How does an antibody grip a surface that is charged in one place and greasy in the next? Lysine and arginine invite acidic partners, but those partners must give up water to reach them, and the isoleucines and aromatic rings nearby offer a charge little in return. That is the problem posed by this site on a DUF448 domain-containing protein from an unclassified Streptomyces.

The target sequence: MTISRYCRTCRGMQEFEKLDAAEKAWARAEGGRTYVHDLWRCTAAGCLTYFRIGHINDSGLLPEKFKKEPAADAE

The starting antibody Fv: VH: EVQLQESGPGLVKPSETLSLTCTVSGFSLTSYDISWVRQPPGKGLEWLGVMDDDGAPYYNSVFKSRLTISKDNSKNQVSLKLSSVTAADTAVYYCARLLDYLDTESYWGQGTLVTVSS VL: DIVLTQSPDSLAVSLGERATINCRASESLSDIGINFLHWFQQKPGQPPKLLIYRASNRASGIPDRFSGSGSRTDFTLTISSLQAEDVAVYYCHQNLSPPLTFGGGTKVEIK

Co-folded model of the target and the binder:
Amino acid sequence: MTISRYCRTCRGMQEFEKLDAAEKAWARAEGGRTYVHDLWRCTAAGCLTYFRIGHINDSGLLPEKFKKEPAADAE
Amino acid sequence: EVQLQESGPGLVKPSETLSLTCTVSGFSLTSYDISWVRQPPGKGLEWLGVMDDDGAPYYNSVFKSRLTISKDNSKNQVSLKLSSVTAADTAVYYCARLLDYLDTESYWGQGTLVTVSS
Amino acid sequence: DIVLTQSPDSLAVSLGERATINCRASESLSDIGINFLHWFQQKPGQPPKLLIYRASNRASGIPDRFSGSGSRTDFTLTISSLQAEDVAVYYCHQNLSPPLTFGGGTKVEIK
């Protein structure tokens, strides 16, 4: 399930999804956060932008290991 | 079908620790968060905290010093411990899959009354 | 903490008449076109039951007489034609920011 919002990194509207378990574990351990349920990330290939829903100025980048690969010919 | 059921002692002495277990079925604790919510008799709903699907709890700051939430994924169980209880902790205690941001359904246990009395 | 203030505390409505319940949030519950405000119904001896999610969407199995509206800080639950089975306490709930909070409740009775 995704939501649509402007991604400053992509400079356009993109679909965002909730962080997965590994991304949430990173946010707790290295991102300095205790509540991580409200973190959503850009789903565009190669993008690492995430934000906290309801708090648009609370955003950042995931580590490179979480880069999404381009989807194969999916519609 | 999704089910949640609370269990534990219905009577707890003041200053002791309230201990409850939520047993779930029909879904995996590695995929969904479980919240604990309580309701004192005749009063409103009060969120205590949540056990995240990745095993990290988050507590309402009002209770943080006394509250422990833990889980055992293999037993489909989420546990609640509240230490140093007083009469003010008398309530019906619910475990629930509360509504996440894009969810359209919420699932609650039937609740269990815990009375704090000498 | 986001405080939800419901009004009225109690409401008596004749069968078939309209019931209106208000919920006001201490901070905006709207972001990106989503309202993080929900309505639950609770009957005696039962757990809360989801009625309306994200301000205006009826949960599965909820009759058309229940509707929700509002945005930002002001939200309304409406029961267009009260039925006997609608006697309950109604709670608004926000899931935007922890602690997740509930309104104080509105008891609806038949007049």
């Amino acid at each position: 399930m995704t939501i649509s919002r402007y991604c400053r990194t992509c400079r356009g509207m993109q679909e965002f999804e909730k962080l997965d378990a590994a991304e949430k574990a990173w946010a707790r351990a290295e991102g300095g956060r205790t509540y991580v349920h409200d973190l959503w990330r850009c789903t565009a290939a190669g993008c690492l932008t995430y934000f906290r829903i309801g708090h648009i100025n609370d955003s950042g980048l995931l580590p490179e290991k979480f880069k999404k690969e381009p989807a194969a010919d999916a519609e | 079908e999704v089910q949640l059921q609370e269990s534990g002692p219905g009577l707890v002495k003041p200053s002791e620790t309230l201990s409850l277990t939520c047993t779930v079925s029909g879904f995996s604790l590695t995929s969904y968060d479980i919240s604990w919510v309580r309701q004192p008799p005749g009063k409103g709903l009060e969120w205590l905290g949540v056990m995240d699907d990745d095993g990290a709890p988050y507590y309402n700051s009002v209770f943080k010093s006394r509250l422990t939430i833990s889980k055992d994924n293999s037993k489909n169980q989420v546990s609640l411990k509240l230490s140093s209880v007083t009469a003010a902790d008398t309530a019906v205690y619910y475990c629930a899959r509360l509504l996440d941001y894009l969810d359209t359904e919420s699932y609650w246990g039937q609740g269990t009354l815990v009375t704090v009395s000498s | 903490d986001i405080v939800l203030t419901q009004s009225p505390d109690s409401l008596a409505v004749s069968l078939g008449e309209r019931a209106t319940i208000n919920c006001r949030a201490s901070e905006s519950l709207s972001d990106i076109g989503i309202n993080f405000l929900h309505w639950f119904q609770q009957k005696p001896g039962q757990p809360p039951k989801l009625l309306i999610y994200r301000a205006s969407n009826r949960a599965s199995g909820i009759p058309d007489r229940f509707s929700g509206s509002g945005s930002r800080t002001d939200f309304t639950l409406t029961i267009s034609s009260l039925q006997a089975e609608d006697v309950a306490v109604y709670y608004c709930h926000q899931n935007l920011s922890p602690p997740l909070t509930f309104g104080g409740g509105t008891k609806v009775e038949i007049k």

Residues are numbered sequentially along each chain, without an antibody numbering scheme. Every complex here is a model, and every binding outcome is a prediction drawn from it, with nothing measured.

At the start, heavy-chain aspartates meet target K18, K24, R28 and H37. Heavy-chain Y101 and L102 lie against target W40, while several light-chain side chains gather around target I53. Each step makes its substitutions in the incumbent, the best design so far.

What happens if we combine heavy-chain Y58S with light-chain D31Y and S97N? Computed binding goes down. In the incumbent, heavy-chain Y58 rests against target T34 and Y35, and light-chain D31 hydrogen-bonds to the backbone of target G54; light-chain S97 only grazes the target. Serine probably cannot cover what the ring covers, but the variant has no reliable modeled pose, so its new contacts are unknown.

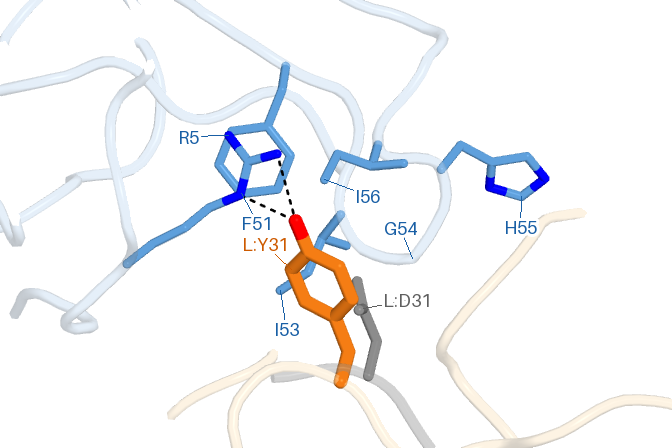
Light-chain D31Y near target I53, G54 and H55, with the old side chain gray, the new one orange and target residues blue. In every panel, a dashed line is a polar contact in that particular model; the text follows the consensus of the predictions, so the two can differ.

How about heavy-chain D52N and Y101F with light-chain P98R? The calculation disfavors them. Asparagine removes the charge with which heavy-chain D52 pairs with target K24 and R28. Phenylalanine removes a hydroxyl from the ring lying against target D38, W40 and I53, and arginine replaces a compact proline against target Y35. Any of these could matter, and the pose is too uncertain to tell.

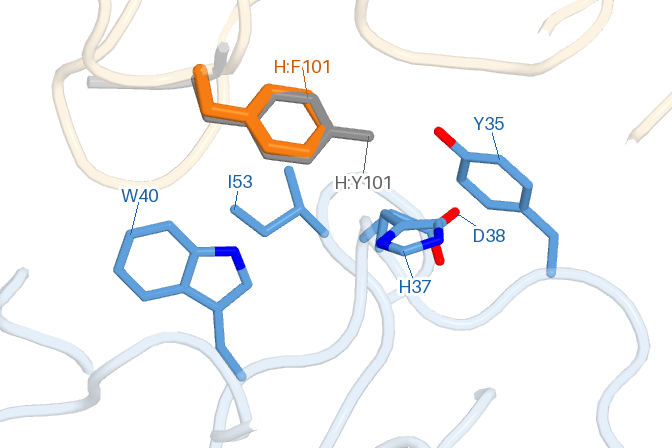
Heavy-chain Y101F with target D38, W40 and I53.

Suppose we make heavy-chain Y101N and light-chain F36V? Computed binding falls. Both original rings touch target I53, and the heavy-chain ring also meets target W40. Smaller side chains plausibly leave this hydrophobic surface poorly covered, although no trustworthy pose emerges to confirm it.

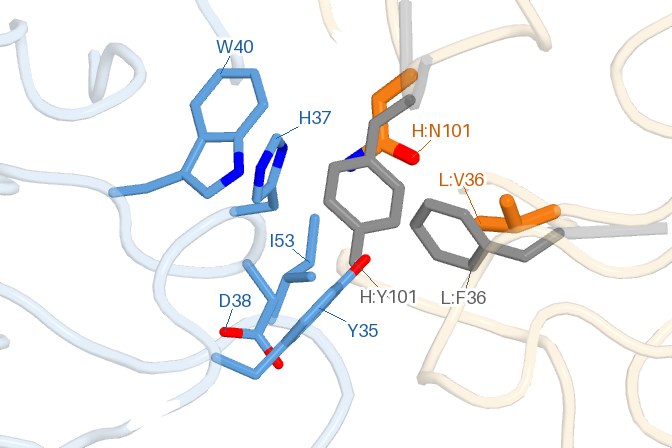
Heavy-chain Y101N and light-chain F36V, overlaid on the incumbent's pose, near target W40 and I53.

What do heavy-chain D33L and D52W do alongside light-chain P98Y? They are disfavored by the calculation. Both aspartates hydrogen-bond to target H37 in the incumbent, and their replacements bring bulk and grease to that polar spot, while tyrosine enlarges the residue beside target Y35. Crowding is a reasonable guess, but the model cannot place this variant with confidence.

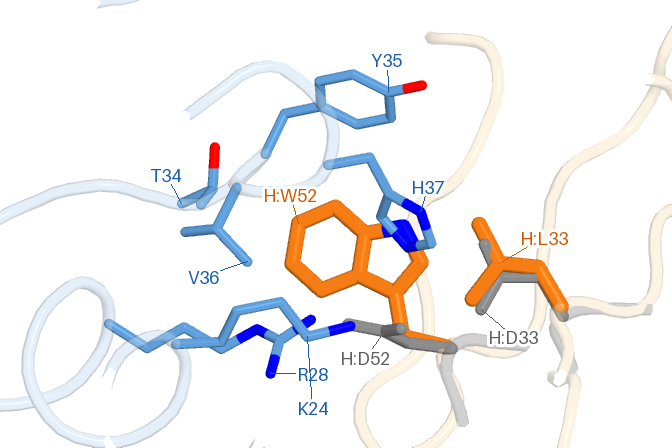
Heavy-chain D52W and D33L, overlaid on the incumbent's pose, near target K24, R28 and H37.

And heavy-chain Y58F with light-chain I34N? Computed binding stays about level, and the incumbent remains. Phenylalanine keeps the packing against target T34 and Y35, suggesting that the hydroxyl is dispensable. Light-chain position 34 only brushes target I3 either way. Elsewhere, light-chain D31 gains a salt bridge to target R5 while light-chain I32 loses touch with target I3.

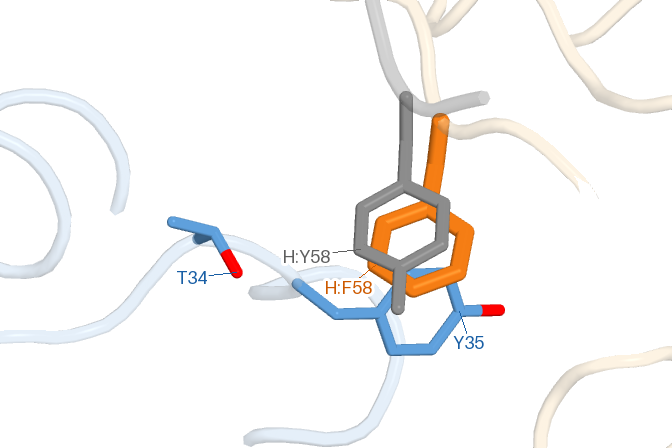
Heavy-chain Y58F beside target T34 and Y35.

Where do heavy-chain D52H and A56Q with light-chain I32V take us? Computed binding goes up, and this becomes the incumbent. Histidine gives up the aspartate's salt bridges to target K24 and R28 and its hydrogen bond to target H37. Instead it hydrogen-bonds to target Y35 and packs against both Y35 and H37. Glutamine stays against target R28, and valine adds target F51 to the existing contacts with I3 and I53.

Heavy-chain D33 also loses its hydrogen bond to target H37, and heavy-chain Y58 its contact with target T34. Perhaps a polar ring suits this aromatic patch better than another acid, since heavy-chain D53 and D54 already serve the basic residues. Still, no single substitution can claim the gain.

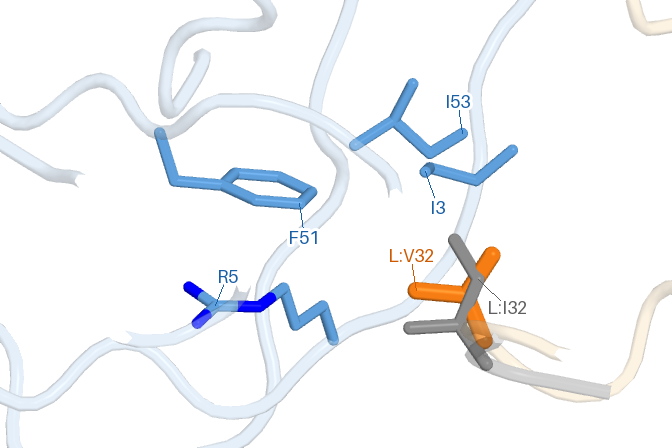
Light-chain I32V among target I3, R5, F51 and I53.

What follows from heavy-chain D100T and Y101E? Computed binding drops. Threonine loses the salt bridge to target K18, and the new glutamate takes it over from next door. Glutamate still touches target W40 but abandons D38 and I53. Moving the charge seems to preserve an ion pair at the cost of the ring's broad packing.

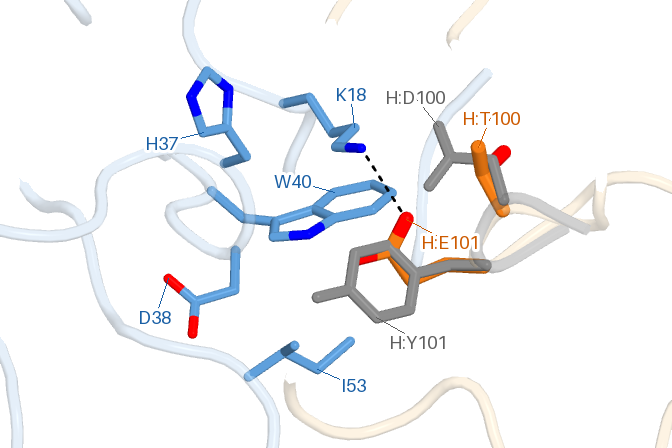
Heavy-chain Y101E and D100T with target K18, D38, W40 and I53.

Now take heavy-chain Q56Y and D100E with light-chain D31N: which way do they go? The calculation disfavors the set. Tyrosine still packs against target R28, glutamate keeps the salt bridge to target K18, and asparagine hydrogen-bonds to the backbone of target I53 as well as G54. These contacts do not explain the decline.

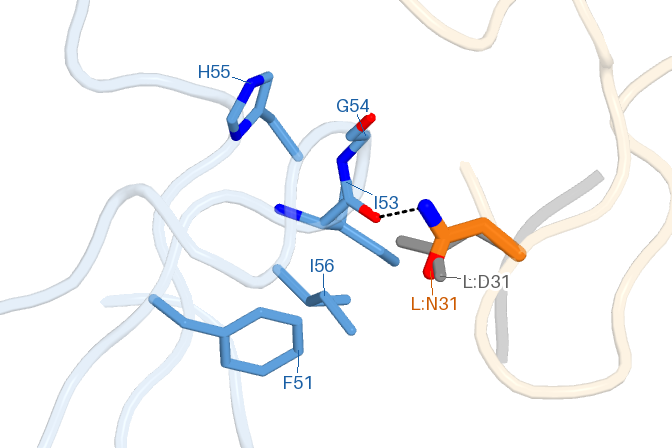
Light-chain D31N beside target I53, G54 and H55.

How do heavy-chain D100Q and light-chain L96I fare? Down goes computed binding. Neutral glutamine scarcely reaches target K18, so that salt bridge disappears. Isoleucine settles against target G54, where leucine only skims I53 and G54 in the incumbent. The lost ion pair is a plausible cost, though the glutamate variant suggests that charge alone may not suffice here.

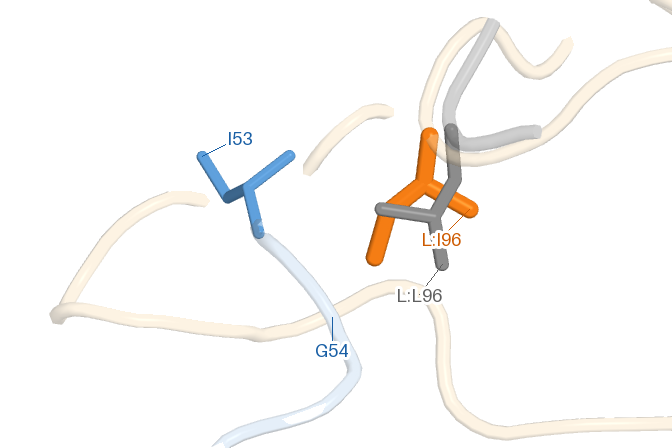
Light-chain L96I next to target I53 and G54.

What about heavy-chain Y101D with light-chain S97R? This pair is disfavored by the calculation. Like glutamate before it, aspartate pairs with target K18 and touches W40 but loses D38 and I53. Arginine packs against and hydrogen-bonds to target H55, where serine has no lasting contact. Heavy-chain Q56 gains a hydrogen bond to target R28, and light-chain D31 now touches target I53, while light-chain V32 loses target F51. The added polar contacts apparently cannot repay the missing hydrophobic ones.

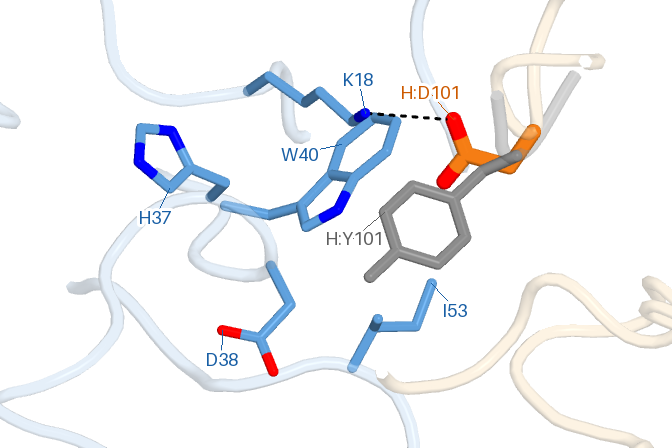
Heavy-chain Y101D with target K18, D38, W40 and I53.

What comes of heavy-chain Y58I and Y101F together with light-chain L96I? Computed binding declines. The heavy-chain isoleucine still meets target Y35, phenylalanine keeps all of tyrosine's partners, and the light-chain isoleucine packs against target G54. Heavy-chain Q56 even gains hydrogen bonds to target R28, H37 and the T34 backbone. Nothing in these contacts accounts for the result.

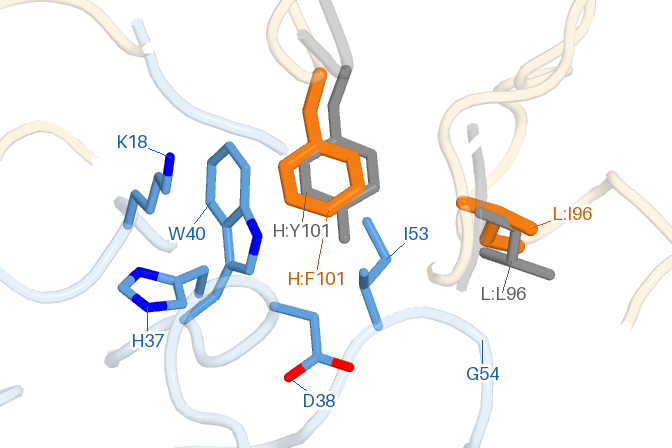
Heavy-chain Y101F and light-chain L96I near target D38, W40, I53 and G54.

How does the design respond to light-chain S97D and L100P? Computed binding rises sharply, giving us a new incumbent. Aspartate forms a hydrogen bond to target H55 that serine lacks, although light-chain V32 slips off target I53. Neither leucine nor proline at light-chain position 100 makes steady contact with the target, so proline may act by shaping CDR-L3. Arginine also reaches target H55 in an earlier, disfavored variant, so that bond is no guarantee, and the credit stays with the pair.

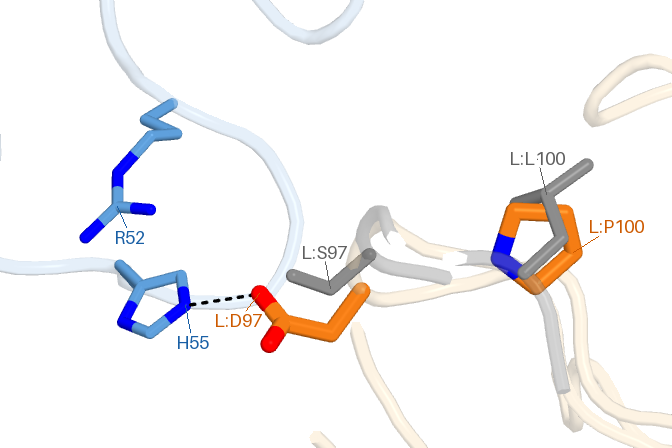
Light-chain S97D and L100P, with target R52 and H55.

Suppose we introduce heavy-chain H52S, Q56S and L102H? The calculation strongly disfavors them. The serines shorten side chains that rest against target Y35, H37 and R28, and histidine puts a polar ring where leucine meets target M1, I3 and W40. Packing probably suffers in both regions, but there is no dependable pose to inspect.

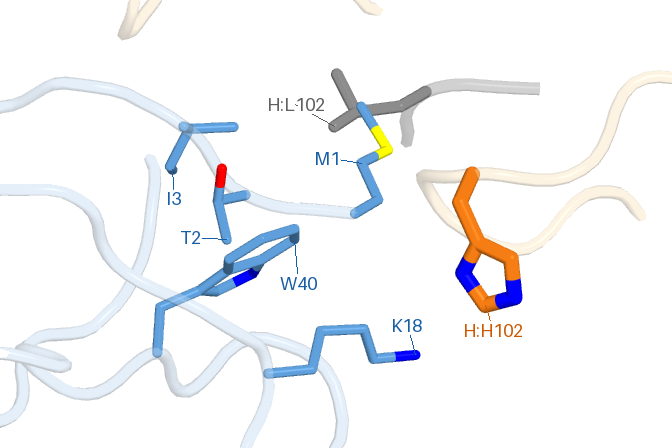
Heavy-chain L102H near target M1, I3 and W40.

What is the effect of light-chain D31T and I34L? They are favored by the calculation and join the incumbent. Threonine trades aspartate's contact and backbone hydrogen bond with target G54 for packing against target I53, which light-chain V32 also regains. Leucine, like isoleucine, only brushes target I3. Better coverage of target I53 may explain the gain, which comes even though light-chain D97 now sits close to the like-charged target D38.

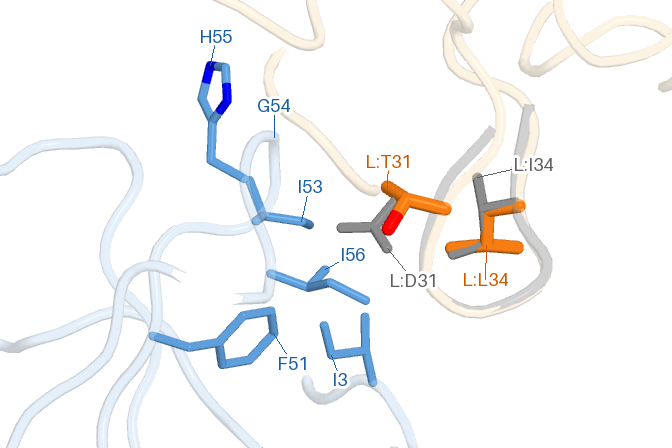
Light-chain D31T and I34L with target I3, I53 and G54.

And if we make heavy-chain Y101F and L102F? Computed binding goes down steeply. Heavy-chain F101 retains tyrosine's partners and adds target K18. Heavy-chain F102 keeps target M1, I3 and W40 but loses T2, and light-chain F36 comes away from target I53. The extra bulk may disturb neighboring packing, though these modest contact changes hardly explain so large a fall.

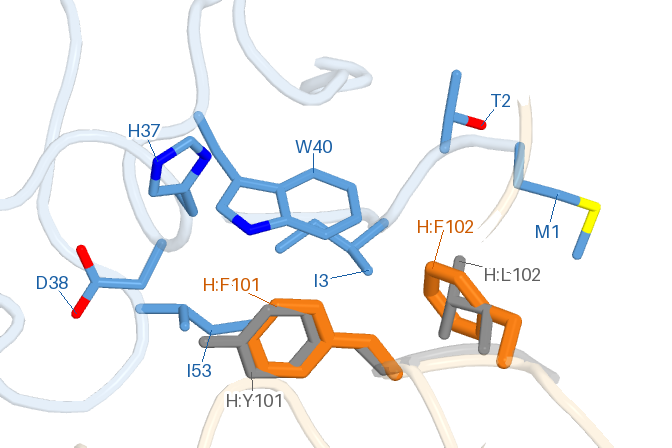
Heavy-chain Y101F and L102F among target M1, T2, I3, W40 and I53.

What do we get from heavy-chain H52T and D54Y? The pair is heavily disfavored by the calculation. Threonine removes the ring that engages target Y35 and H37, and tyrosine removes an acid that pairs with target K24 and R28. CDR-H2 plausibly loses both kinds of grip at once, though the variant's pose is unresolved.

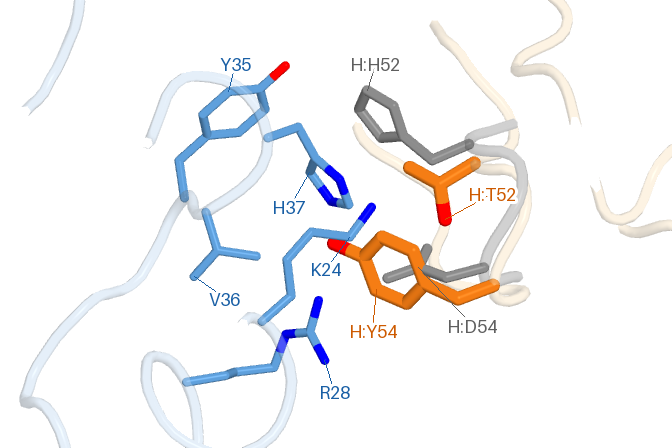
Heavy-chain D54Y and H52T, overlaid on the incumbent's pose, near target K24, R28, Y35 and H37.

The best design overall therefore carries heavy-chain D52H and A56Q with light-chain D31T, I32V, I34L, S97D and L100P. Its computed binding is far above the starting design's, and its interface is modeled with confidence.

Its sequence: VH: EVQLQESGPGLVKPSETLSLTCTVSGFSLTSYDISWVRQPPGKGLEWLGVMHDDGQPYYNSVFKSRLTISKDNSKNQVSLKLSSVTAADTAVYYCARLLDYLDTESYWGQGTLVTVSS VL: DIVLTQSPDSLAVSLGERATINCRASESLSTVGLNFLHWFQQKPGQPPKLLIYRASNRASGIPDRFSGSGSRTDFTLTISSLQAEDVAVYYCHQNLDPPPTFGGGTKVEIK

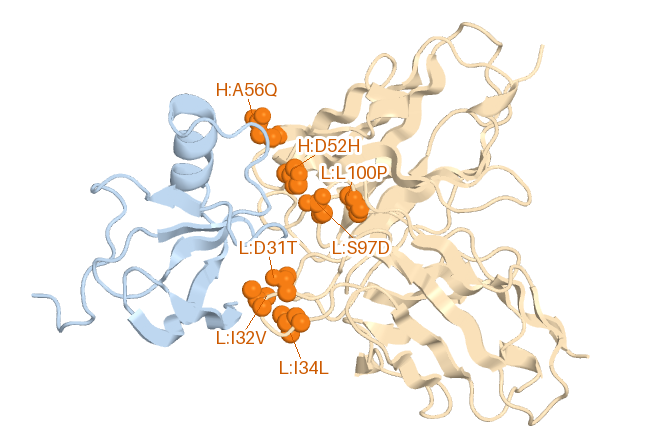
The final complex, with the target pale blue, the binder pale orange and side chains that differ from the start as orange spheres.

So what does this target want? The predictions favor acids facing its basic residues: heavy-chain D53 and D54 at the helical K24 and R28, and heavy-chain D100 at K18. For the target's Y35 and H37 loop they favor a polar ring, heavy-chain H52, with an aromatic at heavy-chain 58 and light-chain P98 alongside, and heavy-chain Q56 against target R28.

Over target I3, W40, F51 and I53, they favor closely fitted packing from heavy-chain Y101 and L102 and light-chain T31, V32, F36 and L96. At target H55, they favor light-chain D97, accompanied by P100 in the same loop.

The predictions argue against trading heavy-chain Y101 for a small polar or acidic residue, neutralizing heavy-chain D54 or D100, shrinking heavy-chain H52, or putting a ring at heavy-chain 102. Even phenylalanine at heavy-chain 101 appears only in disfavored variants. Since substitutions always come in groups here, these are leanings, and an extra salt bridge or hydrogen bond does not by itself mean better computed binding.